# A nanobody against guanosine-3',5'-bis(diphosphate) 3'-pyrophosphohydrolase

The target is guanosine-3',5'-bis(diphosphate) 3'-pyrophosphohydrolase from Undibacterium.

Target sequence: MSTLEKALATASQAHAGRIGEDGEAEVLHPIRVMLRLSDDEERQTALLHDTIEDGGMTAIELRAAGFSERIIEAVETLTGRPNETYDDYIRRVLLVPLAARVKRADVEEHASVVAQMPVNAEQQERMGNYERARIALSQA

Starting nanobody, numbered sequentially along the chain: QVQLVESGGGLVQAGGSLRLSCAASGSIIKDANAGWYRQAPGKQRELVAAIKFHGSITYADSVKGRFTLSRDNAKNTVYLQMNSLKPEDTAVYYCNVKKGTEYWGQGTQVTVSS

Predicted starting complex, target first:
Amino acid sequence: MSTLEKALATASQAHAGRIGEDGEAEVLHPIRVMLRLSDDEERQTALLHDTIEDGGMTAIELRAAGFSERIIEAVETLTGRPNETYDDYIRRVLLVPLAARVKRADVEEHASVVAQMPVNAEQQERMGNYERARIALSQA
Amino acid sequence: QVQLVESGGGLVQAGGSLRLSCAASGSIIKDANAGWYRQAPGKQRELVAAIKFHGSITYADSVKGRFTLSRDNAKNTVYLQMNSLKPEDTAVYYCNVKKGTEYWGQGTQVTVSS
């Protein structure tokens, strides 16, 4: 029986001591993604979505913390895999509805941050990725 | 076997700058998590900066505003620009790339003298 507070505490510990590309604490990103959603399960997933990718956590640790298998499956789905392009990643995420809804909010948050950054080739590629993802995730 | 080759370390006076490079022998930098960790004598290895597979970047709080991570996918290389160096930045700096499998470089020494 996981709670929003437990997910927030877990994310805070996993992201501690890191600064995001916008100059703010890294943990603010999953928090802002969570705030774009209203469903409790989606919010918990959003807070946790980078804990494996960035936070050094495992699915075993998330299970031990009391998160449901649905939330853990979504977090694992949201974690990148070997030899996977960004478009392949999005296509895979679309197969898991909870992950897809969270990724849609995540893409919107990333796109809003990149839009405020100086334009260069890498940022243009990122915006292209986010635009394709936004379309795919909105029509699934 | 994929290998990571760090370069650009050395001795520099406080306030100075260095640019570290990490060249991968395989085409693994695009769509990977890649970055730099450091380890000072007697201390645990700590994150310095990393770029995620989708391109967003994270930094340790201790380097905020001084270090800049970038990558060049065409050259299969990750860079760390280190400005306003302090003696406490003295460490061996390790390149790390994770694309399912995790790869580490052998490290490059950075020494900042006062």

Every structure and binding outcome here comes from computation rather than experiment.

## 1. Thr58Asp

The binder's Thr58, in CDR2, hydrogen-bonds to target Glu26 and the backbone of Ile19. Were it to become aspartate, the predicted result would be a large loss of binding. No reliable pose emerges, plausibly because the new carboxylate is repelled by Glu26. The starting design remains the incumbent.

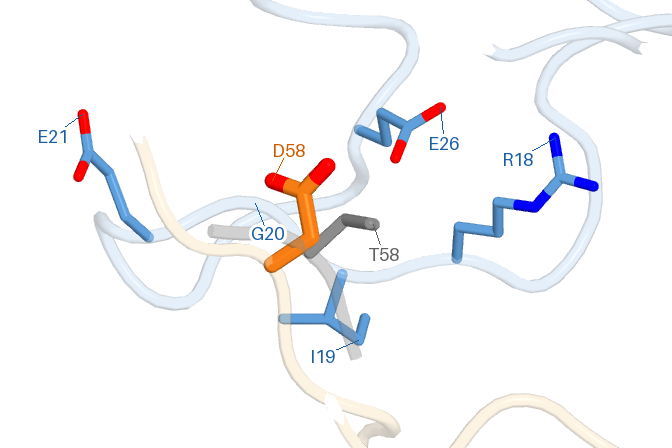
Thr58Asp near target Arg18, Ile19 and Glu26, with the old side chain gray, the new one orange and target residues blue. In every panel, a dashed line is a polar contact in that particular model; only those that persist from model to model count as bonds in the text.

## 2. Lys30His

Lys30, in CDR1, forms a salt bridge with target Glu125. The histidine variant is predicted to perform on par with the incumbent. His30 rests against Glu125 and hydrogen-bonds to it, apparently compensating for the lost ion pair. Lysine stays.

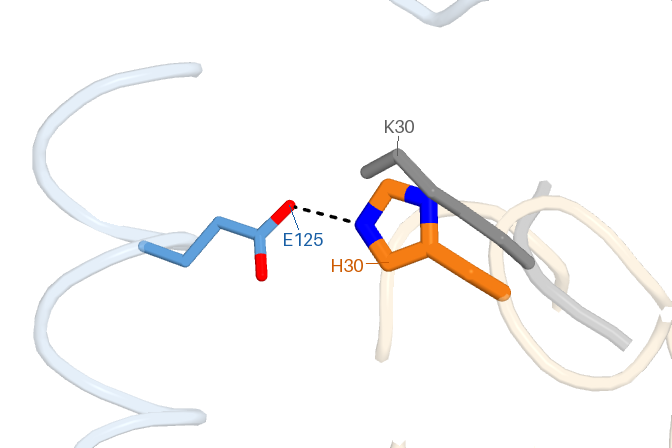
Lys30His with target Glu125.

## 3. Gly100Arg

Consider arginine in place of Gly100, a CDR3 residue that grazes target Pro82. It hurts predicted binding badly, and the complex cannot be modelled with confidence. A long, charged side chain may not fit here, or the loop may need a small residue to keep its shape.

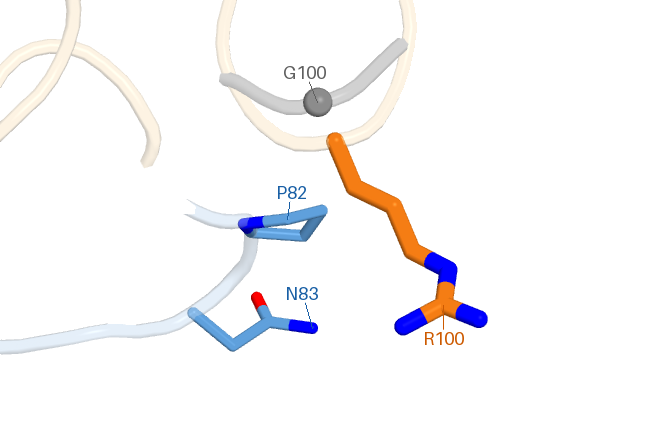
Gly100Arg laid onto the earlier design's pose, near target Pro82 and Asn83.

## 4. Lys52Leu

Lys52, in CDR2, forms salt bridges with target Asp50 and Asp54 and lies against the latter. Under Lys52Leu, predicted binding is far worse. No dependable pose remains, probably because leucine offers these carboxylates neither charge nor hydrogen bonds.

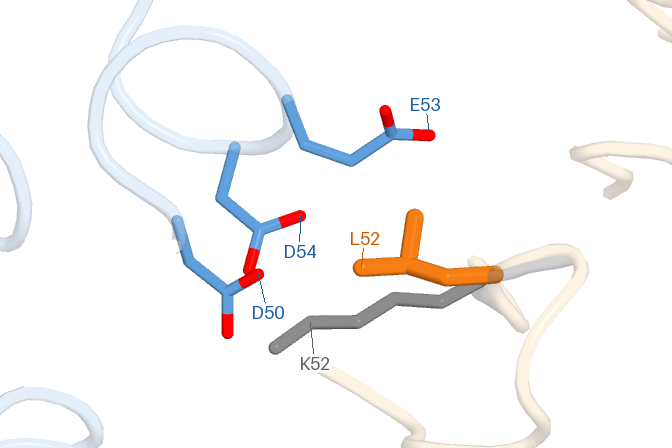
Lys52Leu near target Asp50, Glu53 and Asp54.

## 5. Lys30Arg + Asp31Thr + Thr58Met

Lys30 pairs with target Glu125, its CDR1 neighbor Asp31 leans on Thr85, and Thr58 bonds to Ile19 and Glu26. With all three mutated, the modelled complex weakens sharply and its arrangement becomes uncertain. Losing the Thr58 hydroxyl could contribute, but no one mutation can be blamed.

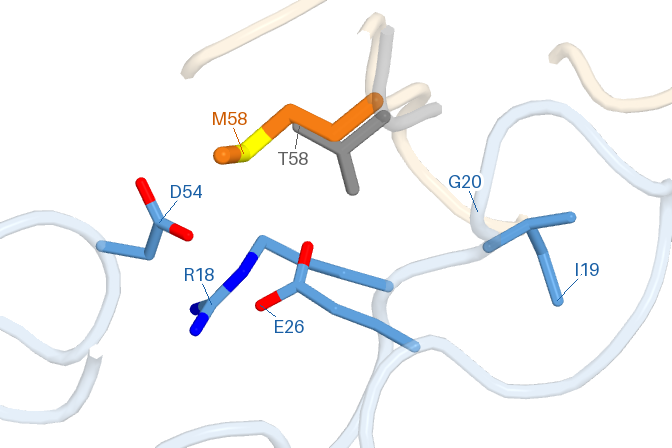
Thr58Met near target Arg18, Ile19, Glu26 and Asp54.

## 6. Lys99Ile

Lys99, in CDR3, only brushes target Pro82, Asn83 and Glu84. If it becomes isoleucine, predicted affinity falls steeply, with no trustworthy placement of the binder. Such light contacts do not explain the drop, though lysine's charge may suit the nearby Glu84.

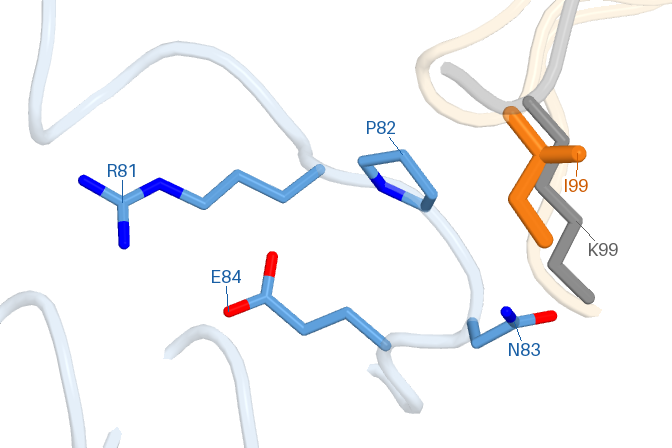
Lys99Ile near target Arg81, Pro82, Asn83 and Glu84.

## 7. Ser56Leu

Ser56, in CDR2, makes glancing contact with target Glu21, His110 and Arg126. Were the binder to take on leucine here, a large loss of binding would be expected. No convincing complex results, perhaps because a bulky hydrocarbon fits poorly among these polar residues.

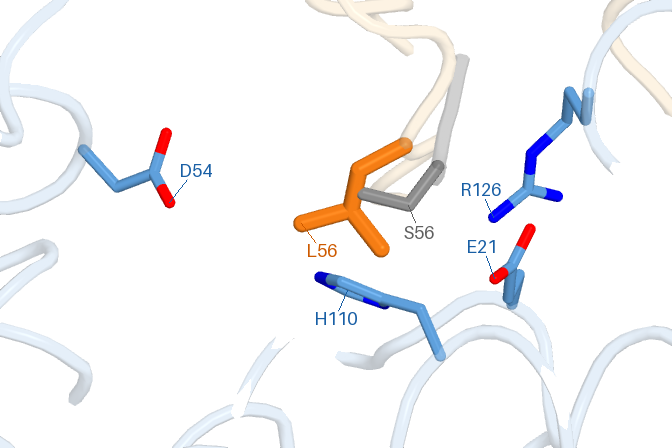
Ser56Leu near target Glu21, Asp54, His110 and Arg126.

## 8. Ile51Tyr

Ile51, in CDR2, scarcely reaches target Glu122. The tyrosine variant is predicted to perform better than the incumbent, and replaces it.

Tyr51 has just as little contact with Glu122, but its surroundings shift. Lys52 gains a salt bridge with target Glu26, and framework Asp61 settles against target Gly17. Meanwhile, Phe53 leaves target Glu53 and the Gly55 backbone loses its hydrogen bond to target Arg126. The benefit seems indirect, with the ring perhaps reseating CDR2.

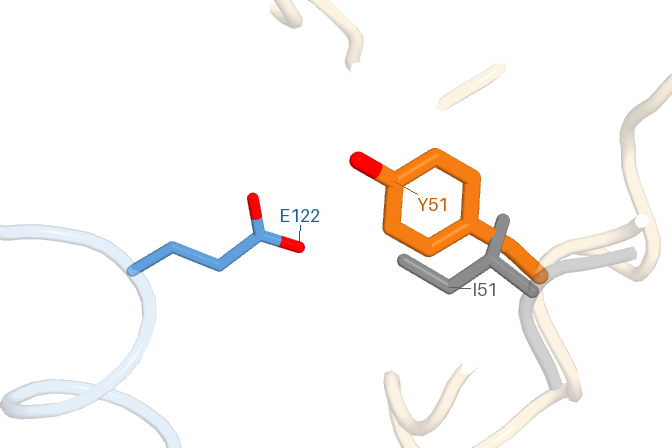
Ile51Tyr with target Glu122.

## 9. Tyr51Phe

Now take phenylalanine in place of Tyr51, at the fringe of target Glu122. It leaves predicted binding essentially unchanged. The contact remains marginal, suggesting that the ring matters more than its hydroxyl. Tyrosine is kept.

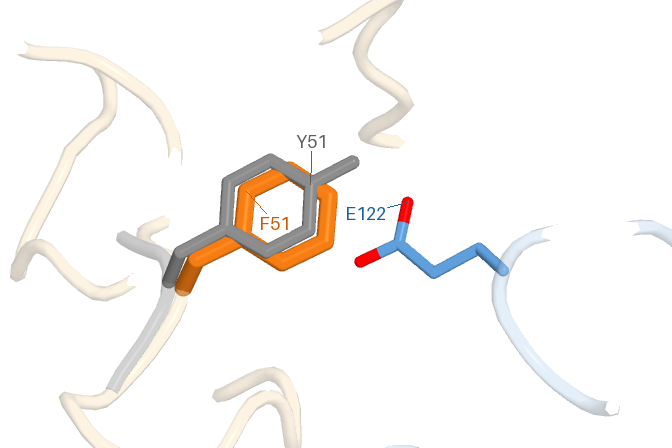
Tyr51Phe with target Glu122.

## 10. Tyr59Thr

Tyr59, in CDR2, shares a backbone-to-backbone hydrogen bond with target Ile19. Under Tyr59Thr, predicted binding is about the same. Threonine preserves that main-chain bond, which likely explains the tolerance. The incumbent stands.

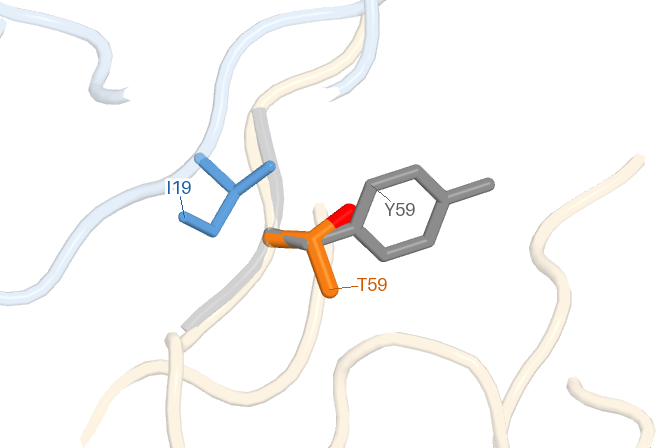
Tyr59Thr with target Ile19.

## 11. Thr58Glu

In the incumbent, Thr58 hydrogen-bonds to target Glu26. Owing to Thr58Glu, the modelled complex weakens. Glu58 lies along target Arg18 and forms a salt bridge with it, but also comes close to target Glu26 and Asp54. Elsewhere, Lys64 gains contact with target Gly23 while Asp61 lifts off Gly17. As with aspartate, repulsion is the likely cost, and one new ion pair appears not to cover it.

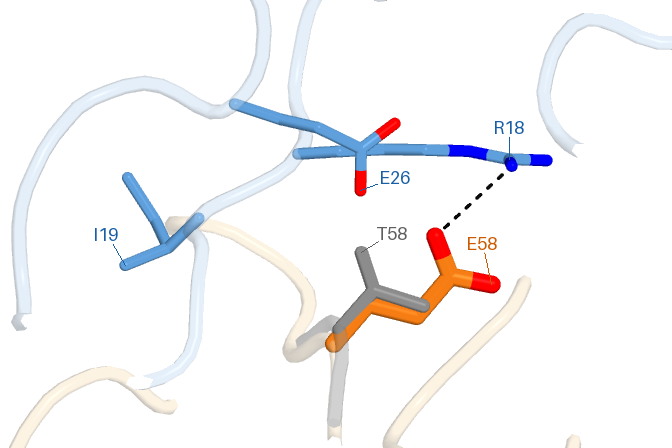
Thr58Glu with target Arg18, Ile19 and Glu26.

## 12. Lys52Arg

Lys52 now bridges target Glu26 and Asp54. If it becomes arginine, predicted affinity stays roughly put. Arg52 keeps both salt bridges but approaches the like-charged target Arg18. Thr58 regains its bond to the target's Ile19 backbone, and Asp61 loses its packing on Gly17. Alongside the leucine result, this suggests that positive charge is the key requirement. Lysine is retained.

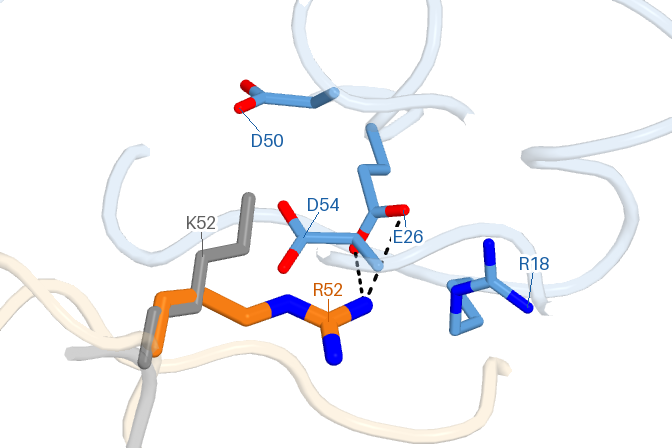
Lys52Arg with target Arg18, Glu26, Asp50 and Asp54.

## 13. Phe53Tyr + Tyr59Phe + Gly100Ala

Phe53, in CDR2, rests on target Gly80, Glu84 and Tyr89, while Tyr59 bonds to the Ile19 backbone and Gly100 skims Pro82. Were the binder to take on all three mutations, predicted binding would improve, so this variant becomes the incumbent.

Tyr53 contacts target Glu53, Gly80, Arg81 and Pro82, and its backbone hydrogen-bonds to Glu53. Phe59 keeps the main-chain bond, Ala100 lightly touches target Pro82 and Asn83, and Lys99 now leans on Asn83. A closer fit along this target loop may be responsible, but the credit cannot be divided among the mutations.

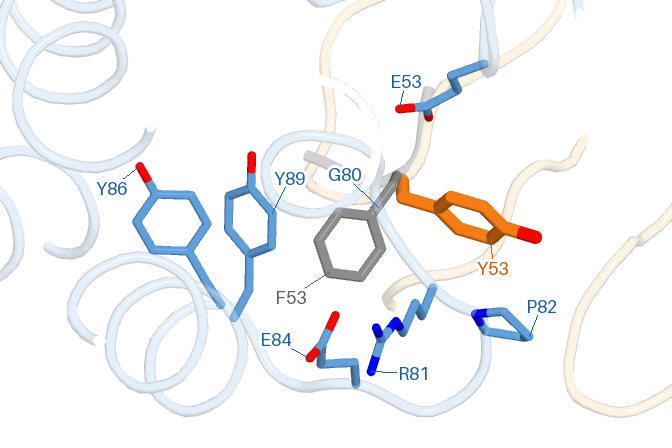
Phe53Tyr with target Glu53, Gly80, Arg81, Pro82, Glu84 and Tyr89.

## 14. Gly55Ile

Gly55, in CDR2, sits at the edge of target Glu21, Glu122 and Arg126. The isoleucine variant is predicted to perform worse than the incumbent. Ile55 only grazes Glu21 and Arg126. Tyr51 and His54 gain hydrogen bonds to target Glu122 and the Glu84 backbone, respectively, while Lys99 slips off Asn83. These contacts offer no clear explanation, though a branched residue may strain a turn suited to glycine.

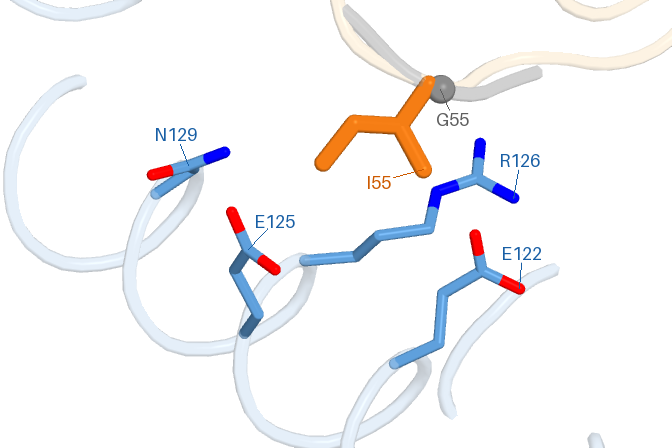
Gly55Ile near target Glu122, Glu125, Arg126 and Asn129.

## 15. His54Ser + Gly55His + Lys99Ile

Next come three mutations together: His54, in CDR2, lies against target Tyr86 and Tyr89, Gly55 has only faint contacts, and Lys99 rests on Asn83. The combination greatly hurts predicted binding.

Ser54 gives up both tyrosines and makes a backbone hydrogen bond to target Glu53. His55 picks up Tyr86, while Ile99 barely reaches Pro82 and Asn83. Asp61 loses its packing on target Gly17, and new hydrogen bonds from Tyr51, Arg71 and Asn73 to the target's Glu122–Glu125 stretch do not rescue the variant. Lost aromatic packing may matter, but Lys99Ile was already damaging alone in the starting design.

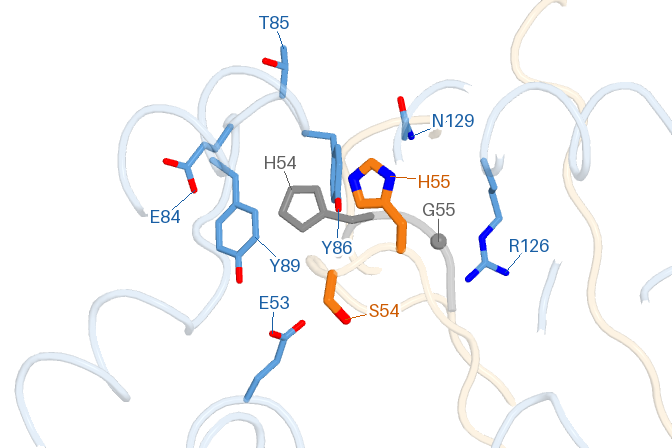
His54Ser + Gly55His near target Glu53, Tyr86, Tyr89 and Arg126.

## 16. Tyr53Leu

Tyr53 spans target Glu53, Gly80, Arg81 and Pro82, with a backbone hydrogen bond to Glu53. Under Tyr53Leu, predicted binding is better, and the mutation is carried forward. Leu53 packs against only Gly80 and Arg81, and the hydrogen bond disappears. Ala100 now sits on target Pro82, while Lys99 leaves Asn83. The smaller side chain may let CDR2 and CDR3 share this target loop more comfortably.

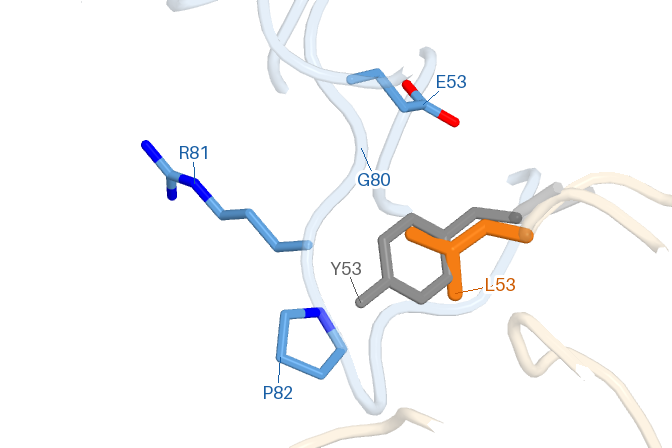
Tyr53Leu with target Glu53, Gly80, Arg81 and Pro82.

## 17. Tyr51His

Tyr51 remains in marginal contact with target Glu122. Owing to Tyr51His, the modelled complex weakens, so tyrosine stays. His51 hardly touches Glu122 either, and Ala100 loses its packing against target Pro82. Histidine's smaller, more polar ring may support the binding loops less well than tyrosine or phenylalanine.

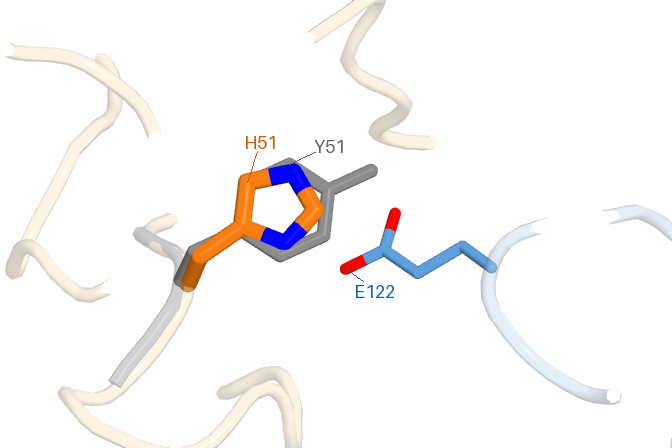
Tyr51His with target Glu122.

## What this target wants from a binder

The best design is variant 16, which carries Ile51Tyr + Phe53Leu + Tyr59Phe + Gly100Ala relative to the start. Its interface is modelled with confidence, and it is predicted to bind far better than the starting design.

Final sequence: QVQLVESGGGLVQAGGSLRLSCAASGSIIKDANAGWYRQAPGKQRELVAAYKLHGSITFADSVKGRFTLSRDNAKNTVYLQMNSLKPEDTAVYYCNVKKATEYWGQGTQVTVSS

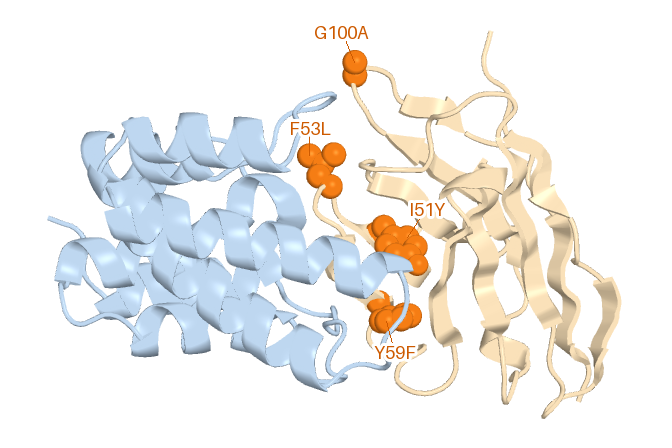
The final complex, with the target pale blue, the binder pale orange and side chains that differ from the start as orange spheres.

CDR2 carries most of the modelled interface. The predictions favor a positive residue at binder position 52, facing target Glu26 and Asp54, and threonine at 58 to hydrogen-bond with Glu26. They favor leucine over tyrosine at 53, against target Gly80 and Arg81, and tyrosine or phenylalanine at 51, apparently for indirect support. His54 covers target Tyr86 and Tyr89, though it is never mutated alone.

Binder positions 57, 59 and 61 hold the target's Gly17–Glu21 loop through backbone hydrogen bonds, and 59 tolerates different side chains. Lysine or histidine at 30 suits target Glu125, and a small residue at 100 suits Pro82. From the framework, Leu47, Lys64 and Arg71 contact target Arg18, Ile19 and Glu122, respectively.

The predictions argue against acids at 58, arginine at 100, histidine at 51, and bulky aliphatic replacements for Lys52, Gly55, Ser56 or Lys99, even where the original residue makes little direct contact.